# An antibody Fv against a cupredoxin domain-containing protein

The starting design was an antibody Fv directed at a cupredoxin domain-containing protein from a Polyangiaceae bacterium.

Target sequence: MRSTALGYLLLLAGCSDASTTQPPLPAGAVELKITVDEQGYHPAEARAPAGKPVRLVFTRTTDEGCGQQLVVPNQQIRRDLPLKEPVAVDIAMPSSGKVTFTCGMDMYQGAVVVQ

Starting design: VH: QVQLQESGPGLVAPSQSLSITCTVSGFLLRKNVVNWVRQPPGKGLEWLGMILFKGSTNYNSALKSRLSISKDNSKSQVFLKMNSLHTDDTARYYCARVYLGSLDYWGQGTTVTVSS VL: DIVLTQSPASLSASVGETVTITCRASGNLHLFVAWYQQKQGKSPQLLVYYVSDLADGVPSRFSGSGSGTQYSLKINSLQPDDFGSYYCQHNSRTSTFGGGTKLEIK

The two are predicted to dock like this:
Amino acid sequence: MRSTALGYLLLLAGCSDASTTQPPLPAGAVELKITVDEQGYHPAEARAPAGKPVRLVFTRTTDEGCGQQLVVPNQQIRRDLPLKEPVAVDIAMPSSGKVTFTCGMDMYQGAVVVQ
Amino acid sequence: QVQLQESGPGLVAPSQSLSITCTVSGFLLRKNVVNWVRQPPGKGLEWLGMILFKGSTNYNSALKSRLSISKDNSKSQVFLKMNSLHTDDTARYYCARVYLGSLDYWGQGTTVTVSS
Amino acid sequence: DIVLTQSPASLSASVGETVTITCRASGNLHLFVAWYQQKQGKSPQLLVYYVSDLADGVPSRFSGSGSGTQYSLKINSLQPDDFGSYYCQHNSRTSTFGGGTKLEIK
Repeated sequence: MRSTALGYLLLLAGCSDASTTQPPLPAGAVELKITVDEQGYHPAEARAPAGKPVRLVFTRTTDEGCGQQLVVPNQQIRRDLPLKEPVAVDIAMPSSGKVTFTCGMDMYQGAVVVQ
Repeated sequence: QVQLQESGPGLVAPSQSLSITCTVSGFLLRKNVVNWVRQPPGKGLEWLGMILFKGSTNYNSALKSRLSISKDNSKSQVFLKMNSLHTDDTARYYCARVYLGSLDYWGQGTTVTVSS
Repeated sequence: DIVLTQSPASLSASVGETVTITCRASGNLHLFVAWYQQKQGKSPQLLVYYVSDLADGVPSRFSGSGSGTQYSLKINSLQPDDFGSYYCQHNSRTSTFGGGTKLEIK
């Protein structure tokens, strides 16, 4: 039974997975990709089902602006966003309303709205 | 090494204008936010305003009509101007850098006395 | 506008004592709270940011805490170097400072 996985993909696995040591995405979770530049978050608003886990994956594309830190105030989350490195941030969706996220200076705003 | 240094007029008459220059080193103004804060003698700290990455500004609402903050990224300088001075504007004036939502480096401050 | 009410306005304490300074806000500050120390004749120095994170070089006997509208700075085991003035700050798109607390040696 060796084999498989291998492997082959390994032209895959090997070289570039150093920065992705995160828990596996939970079953049924929504993954949302967000780019951060000097204009803020893109998209600035996304939607997810009530009560589901959501993984936000932030990629910061500029060293300008306040995007170097991500804050989710109501969930006490703070994460550094290194330039050009994807960062996964797991949030819990409420039963209604939205989850707001901001940069470290509260200047950029984004939200995940319950659909 | 991050440094900020304020330079101002020292003594100014009431009703005139105050101009202070903050010269910075060890970081780029294009990539950082700078705040102005003052402290009257024997009193607490009062936030005046800030200048953002692209040059937009936010001001203390009580002083907004008299304040103007600007910068020159290429000279590493931030400028504070305050019009229509009162004796209550006597204070030590500081510039400070924002990092992680706080003011991590401060200048020494410059004392401005408004007196006739 | 957010108003910060800091208490006490002044406090006398001895070396080795533990003191707590509080900052009460007129609205929810979330994570955007910092604390500064200012020794007489000097510029303020950052102690705590994001409510509870210590700035580089700050001893662990300083601690920040709080949520909503109530925040505190605690100084355990006071040292001679800790006497001076302390300020809380809310810093977001605009900013405001508390009125300050003068901590004096008893």

The structures and every effect described here were computed, not measured. Numbering runs sequentially along each chain; residues marked heavy or light are the antibody's, and all others are the target's.

Heavy Arg30 and heavy Lys31 formed salt bridges with the target's Glu64 and Asp63, while heavy Phe53 lay against Gly65 and Cys66. On a second target loop, heavy Val33 and heavy Val98 met Met105, and heavy Leu52 met Met107. The light chain covered Asp106 between those methionines and reached Pro73 and the strand residues Gln69 and Arg78.

## The heavy chain at Met105 and Gln69

The first variant combined heavy L52I and heavy V98R, changing side chains that touched Met107 and Met105. It was predicted to be a far stronger binder than the starting design and became the current lead. Heavy Ile52 kept the Met107 contact, while heavy Arg98 both lay against Met105 and hydrogen-bonded to its backbone. Arginine's long stem and polar tip plausibly suit that double role, although neither edit was tested alone.

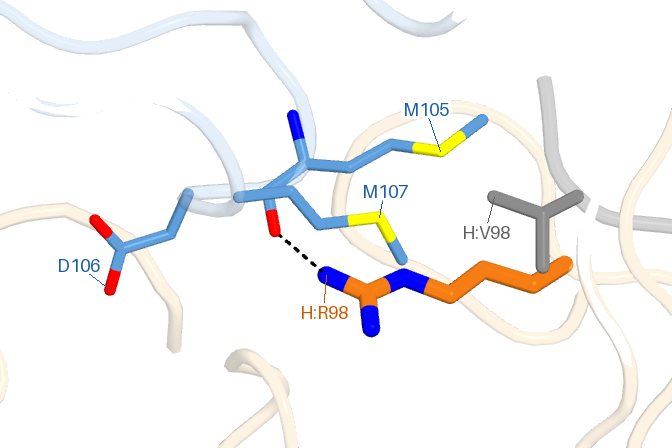
Heavy V98R beside Met105, Asp106 and Met107, with the old side chain gray, the new one orange and target residues blue. Only one of the repeated predictions is pictured each time, with dashes for its possible hydrogen bonds; the description keeps to bonds found in a majority of the models.

Heavy L100M replaced a CDR-H3 leucine resting on Gln69. Carrying it, the modelled complex appeared about as stable as the current lead, which stayed. The methionine reached Gln68 and Gly104 as well, but the wider contact brought no evident benefit.

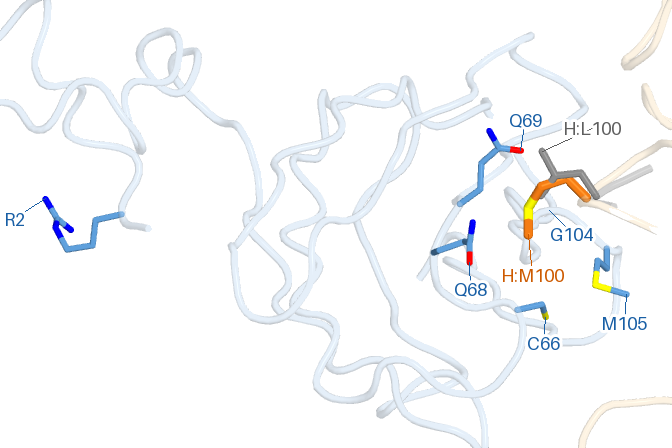
Heavy L100M near the target's Gln68, Gln69 and Gly104.

## Around Gly65, Cys66 and Asp106

Heavy F53M, heavy Y99V and light S92Y came together. Heavy Phe53 had covered Gly65, Cys66 and Met105, heavy Tyr99 had grazed Arg2, and light Ser92 had hydrogen-bonded to Asp106. With these edits, the complex was expected to be far less stable, and they were dropped. No reliable pose emerged. Losing the flat ring over Gly65 or crowding Asp106 could each have contributed.

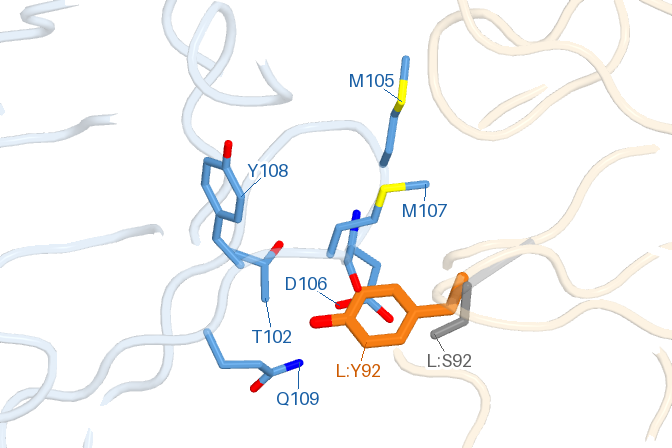
Light S92Y laid onto the earlier design's pose, near the target's Asp106, Met107 and Gln109.

Heavy F53Y added a hydroxyl to that same ring, while light D53W replaced the salt-bridge partner of Arg78. The pair greatly weakened the predicted interaction and was discarded. The antibody could not be placed with confidence. Both edits added bulk, so crowding at either site was a possible cause.

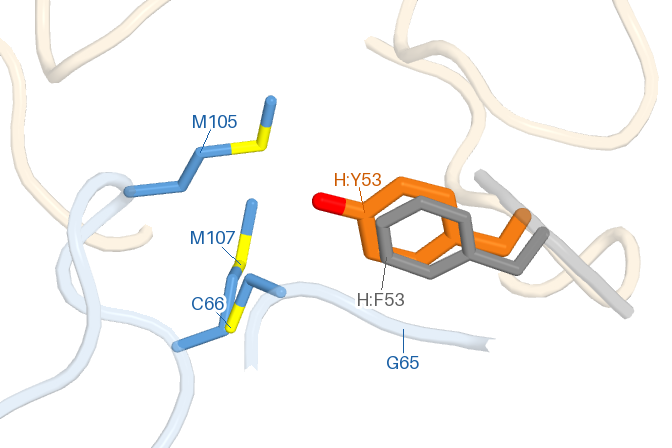
Heavy F53Y beside the target's Gly65, Cys66 and Met105.

Light F32Q and light S92R changed two residues lying against Asp106. This variant was computed to be a much weaker binder than the current lead and was set aside. Its contacts could not be established, but offering a positive charge near the aspartate was apparently no substitute for the aromatic ring and small serine together.

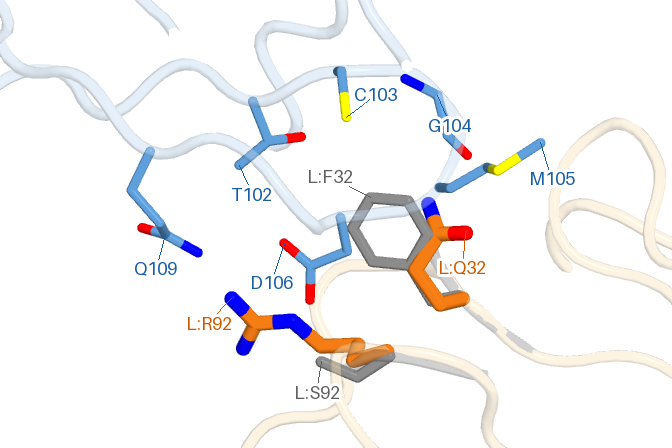
Light F32Q and S92R overlaid on the earlier pose, with the target's Thr102, Met105 and Asp106.

Light F32Y alone added a hydroxyl to the ring beside Asp106. Carrying this edit, the modelled complex seemed about as stable as before, so phenylalanine stayed. The tyrosine touched Asp106 and Pro73 and hydrogen-bonded to Thr102. The preserved ring probably explained the tolerance, while the new bond may merely have replaced one to water.

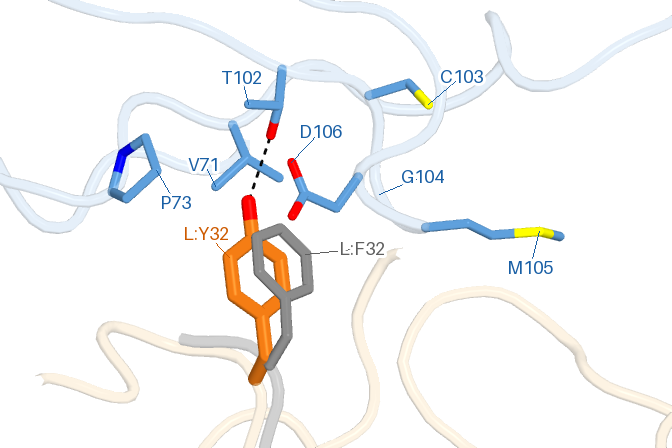
Light F32Y among the target's Pro73, Thr102 and Asp106.

## Around Gln69, Arg78 and Gly104

The next variant joined heavy L100F, light F32I and light Y50G. The first two positions had touched Gln69 and Asp106 respectively; light Tyr50 had leaned on Arg78 and hydrogen-bonded to Gln69 and the Gly104 backbone. With all three edits, the complex was predicted to be much less stable, and none was kept. No dependable arrangement was found. Removing two light-chain rings was a plausible cause, though the edits could not be separated.

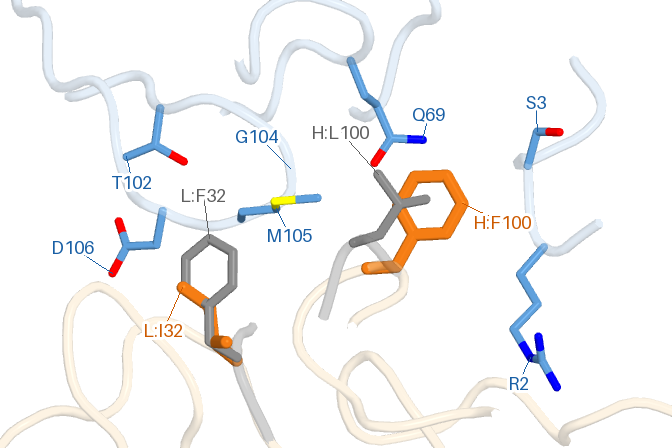
Heavy L100F and light F32I placed on the earlier pose, near the target's Gln69, Gly104 and Asp106.

Light Y50S changed only that CDR-L2 tyrosine spanning Gln69, Arg78 and Gly104. This single edit sharply weakened the computed interaction and was not retained. The pose became uncertain. Serine keeps a hydroxyl but lacks the ring, suggesting that the site needed tyrosine's reach and broad packing surface.

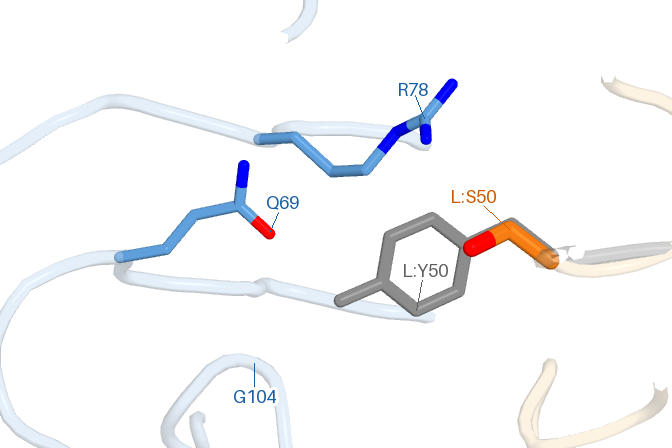
Light Y50S superimposed on the earlier pose, with the target's Gln69, Arg78 and Gly104.

Heavy G101S altered a CDR-H3 glycine that only brushed Gly104. The variant was predicted to be the stronger binder and became the current lead. Serine touched Gly104 just as lightly, so the contacts did not explain the gain. It may have steadied the loop, since serine allows less backbone freedom than glycine.

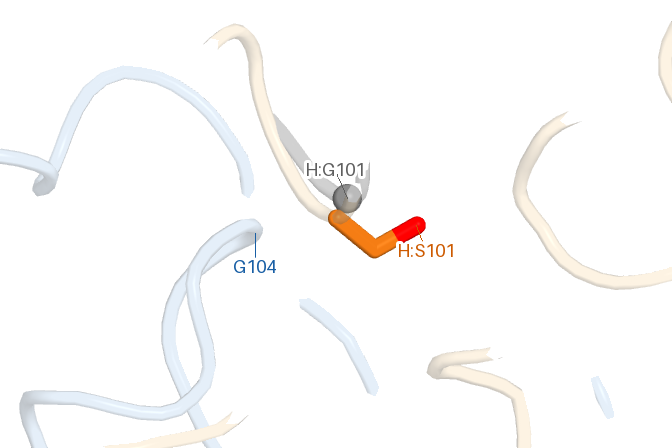
Heavy G101S next to the target's Gly104.

## The methionine loop and Glu38

Heavy I52P and heavy S101L replaced the isoleucine on Met107 and the new serine near Gly104. Carrying both, the modelled complex appeared far less stable than the current lead, which was retained. The variant had no well-defined pose. Proline could have distorted CDR-H2, or leucine could have overfilled a position that had accepted small residues.

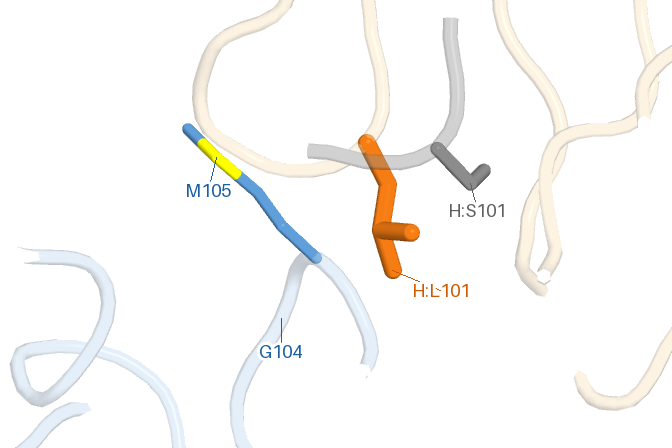
Heavy S101L beside the target's Gly104 and Met105.

Heavy F53N and light F32R exchanged two rings for polar side chains, one over Gly65, Cys66 and Met105, the other against Pro73 and Asp106. With this pair, the complex was expected to be far less stable, and the edits were abandoned. No trustworthy contacts could be read. The result fitted a need for aromatic packing at one or both sites.

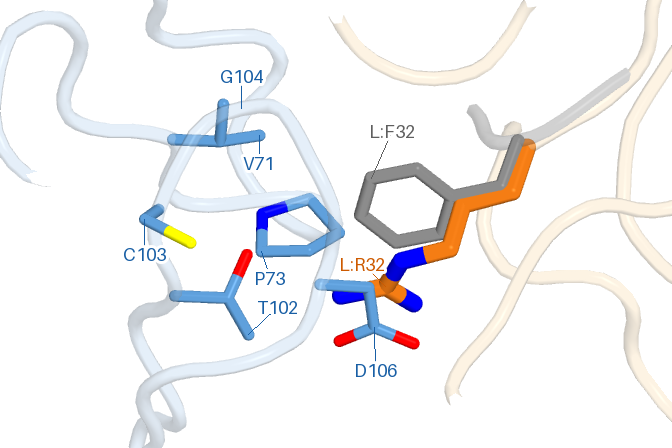
Light F32R set onto the earlier pose, near the target's Val71, Pro73 and Asp106.

Heavy K54N replaced a lysine salt-bridged to Glu38, and heavy L100K replaced the leucine on Gln69 and Gly104. Together they left the predicted interaction about the same and were not adopted. Heavy Asn54 made no lasting contact, and heavy Lys100 only skimmed Gln69, Gly104 and Met105. The lost contacts probably contributed little, as is common for exposed salt bridges.

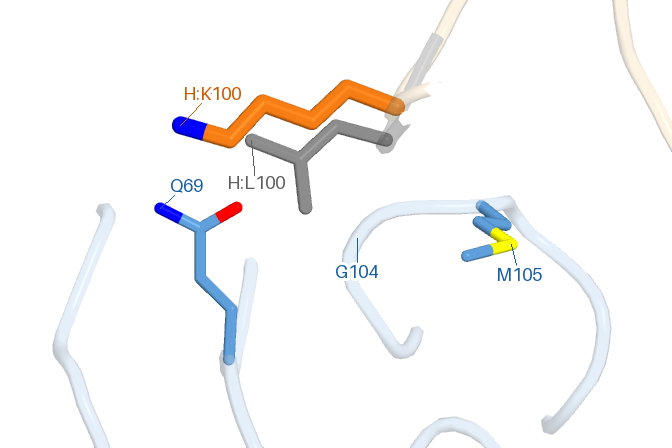
Heavy L100K with the target's Gln69, Gly104 and Met105.

Light N91R changed a CDR-L3 asparagine that had no consistent contact with the target. This variant was modelled as by far the weaker binder and was rejected. Its placement was unresolved. A long, charged side chain may have crowded the methionine loop or disturbed the antibody's own loops.

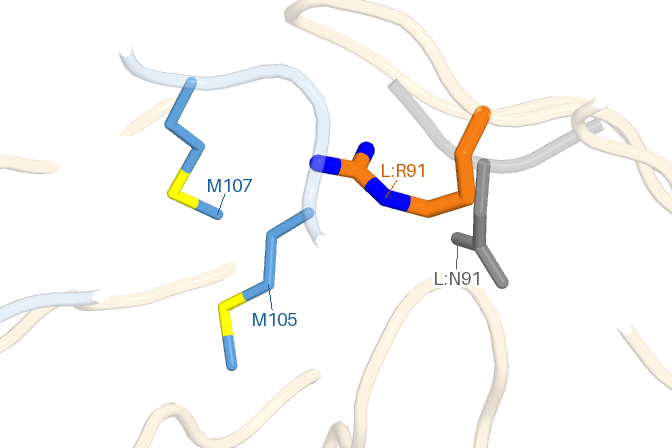
Light N91R laid over the earlier pose, near the target's Met105 and Met107.

## The strands facing CDR-H3 and the light chain

Heavy L100M returned alongside light V51T and light D53A. Heavy Leu100 had touched Gln69 and Gly104, light Val51 had no stable contact, and light Asp53 had paired with Arg78. Carrying these edits, the computed complex appeared more stable, and the variant became the current lead.

Heavy Met100 kept the leucine's contacts and added Arg78, which light Ala53 scarcely reached; light Thr51 stayed off the target. Elsewhere, heavy Tyr99 gained a hydrogen bond to Gln69, and light Arg93 gained one to the Asp106 backbone. Light Tyr50 lost both its hydrogen bonds, and light Leu31 left Arg78. Since heavy L100M alone had been neutral earlier, the gain may have come from joint repacking around Arg78, and no single edit could be credited.

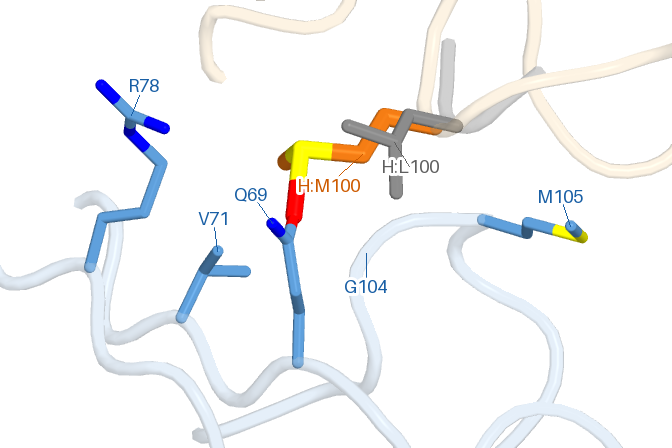
Heavy L100M among the target's Gln69, Arg78 and Gly104.

Heavy Y99A, light L31I and light Y50N were then combined. Heavy Tyr99 had bonded to Gln69, light Leu31 had touched Pro73 and Gln76, and light Tyr50 had covered Val71 and Arg78. With these edits, the complex was predicted to be far less stable, and the current lead stood. The antibody shifted: heavy Ala99 lost touch with the target, light Ile31 moved to Asp106, and light Asn50 kept only Arg78. Heavy Met100 traded Arg78 for Gln68 and Met105. Losing the light Tyr50 ring probably contributed, given the result of light Y50S, but the other edits may have too.

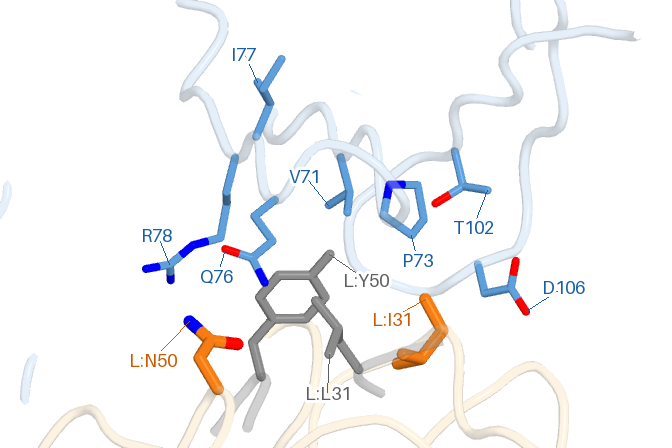
Light Y50N and L31I near the target's Val71, Pro73, Arg78 and Asp106.

## The interface as a whole

The best design overall carried heavy L52I, V98R, L100M and G101S with light V51T and D53A. It was predicted to bind far better than the start, with a confidently modelled interface.

Final design: VH: QVQLQESGPGLVAPSQSLSITCTVSGFLLRKNVVNWVRQPPGKGLEWLGMIIFKGSTNYNSALKSRLSISKDNSKSQVFLKMNSLHTDDTARYYCARRYMSSLDYWGQGTTVTVSS VL: DIVLTQSPASLSASVGETVTITCRASGNLHLFVAWYQQKQGKSPQLLVYYTSALADGVPSRFSGSGSGTQYSLKINSLQPDDFGSYYCQHNSRTSTFGGGTKLEIK

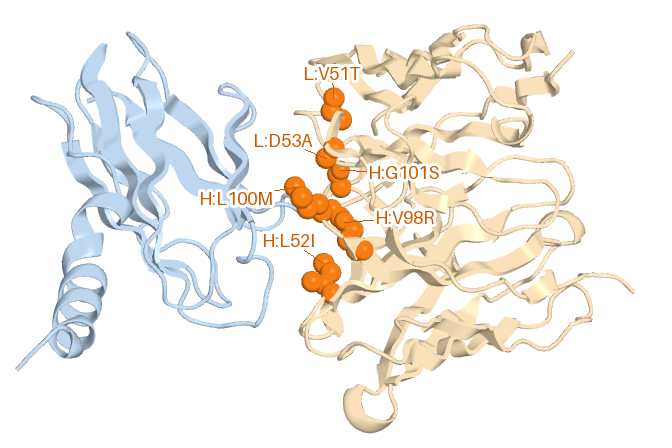
The whole final complex, with the target pale blue, the antibody pale orange and side chains that differ from the start as orange spheres.

The predictions favored a binder that enclosed the target's Met105 to Met107 loop with hydrophobic side chains and hydrogen-bonded to its backbone. Heavy Val33, Met50, Ile52 and Phe53 supplied the packing, heavy Arg98 and light Arg93 the backbone bonds, and the small light Ser92 a bond to Asp106. They also favored an aromatic ring at light 50, over Val71 and Arg78, and serine over glycine at heavy 101. Either phenylalanine or tyrosine served at light 32, although the need for a ring there, and for phenylalanine at heavy 53, rested on combined edits.

Heavy 100 was more permissive, and the salt bridges to Glu38 and Arg78 appeared dispensable; those to Asp63 and Glu64 persisted but were never tested. The predictions argued against shrinking light Tyr50 or placing arginine at light 91 and, less certainly, against proline at heavy 52 or bulky residues at heavy 101 and light 92.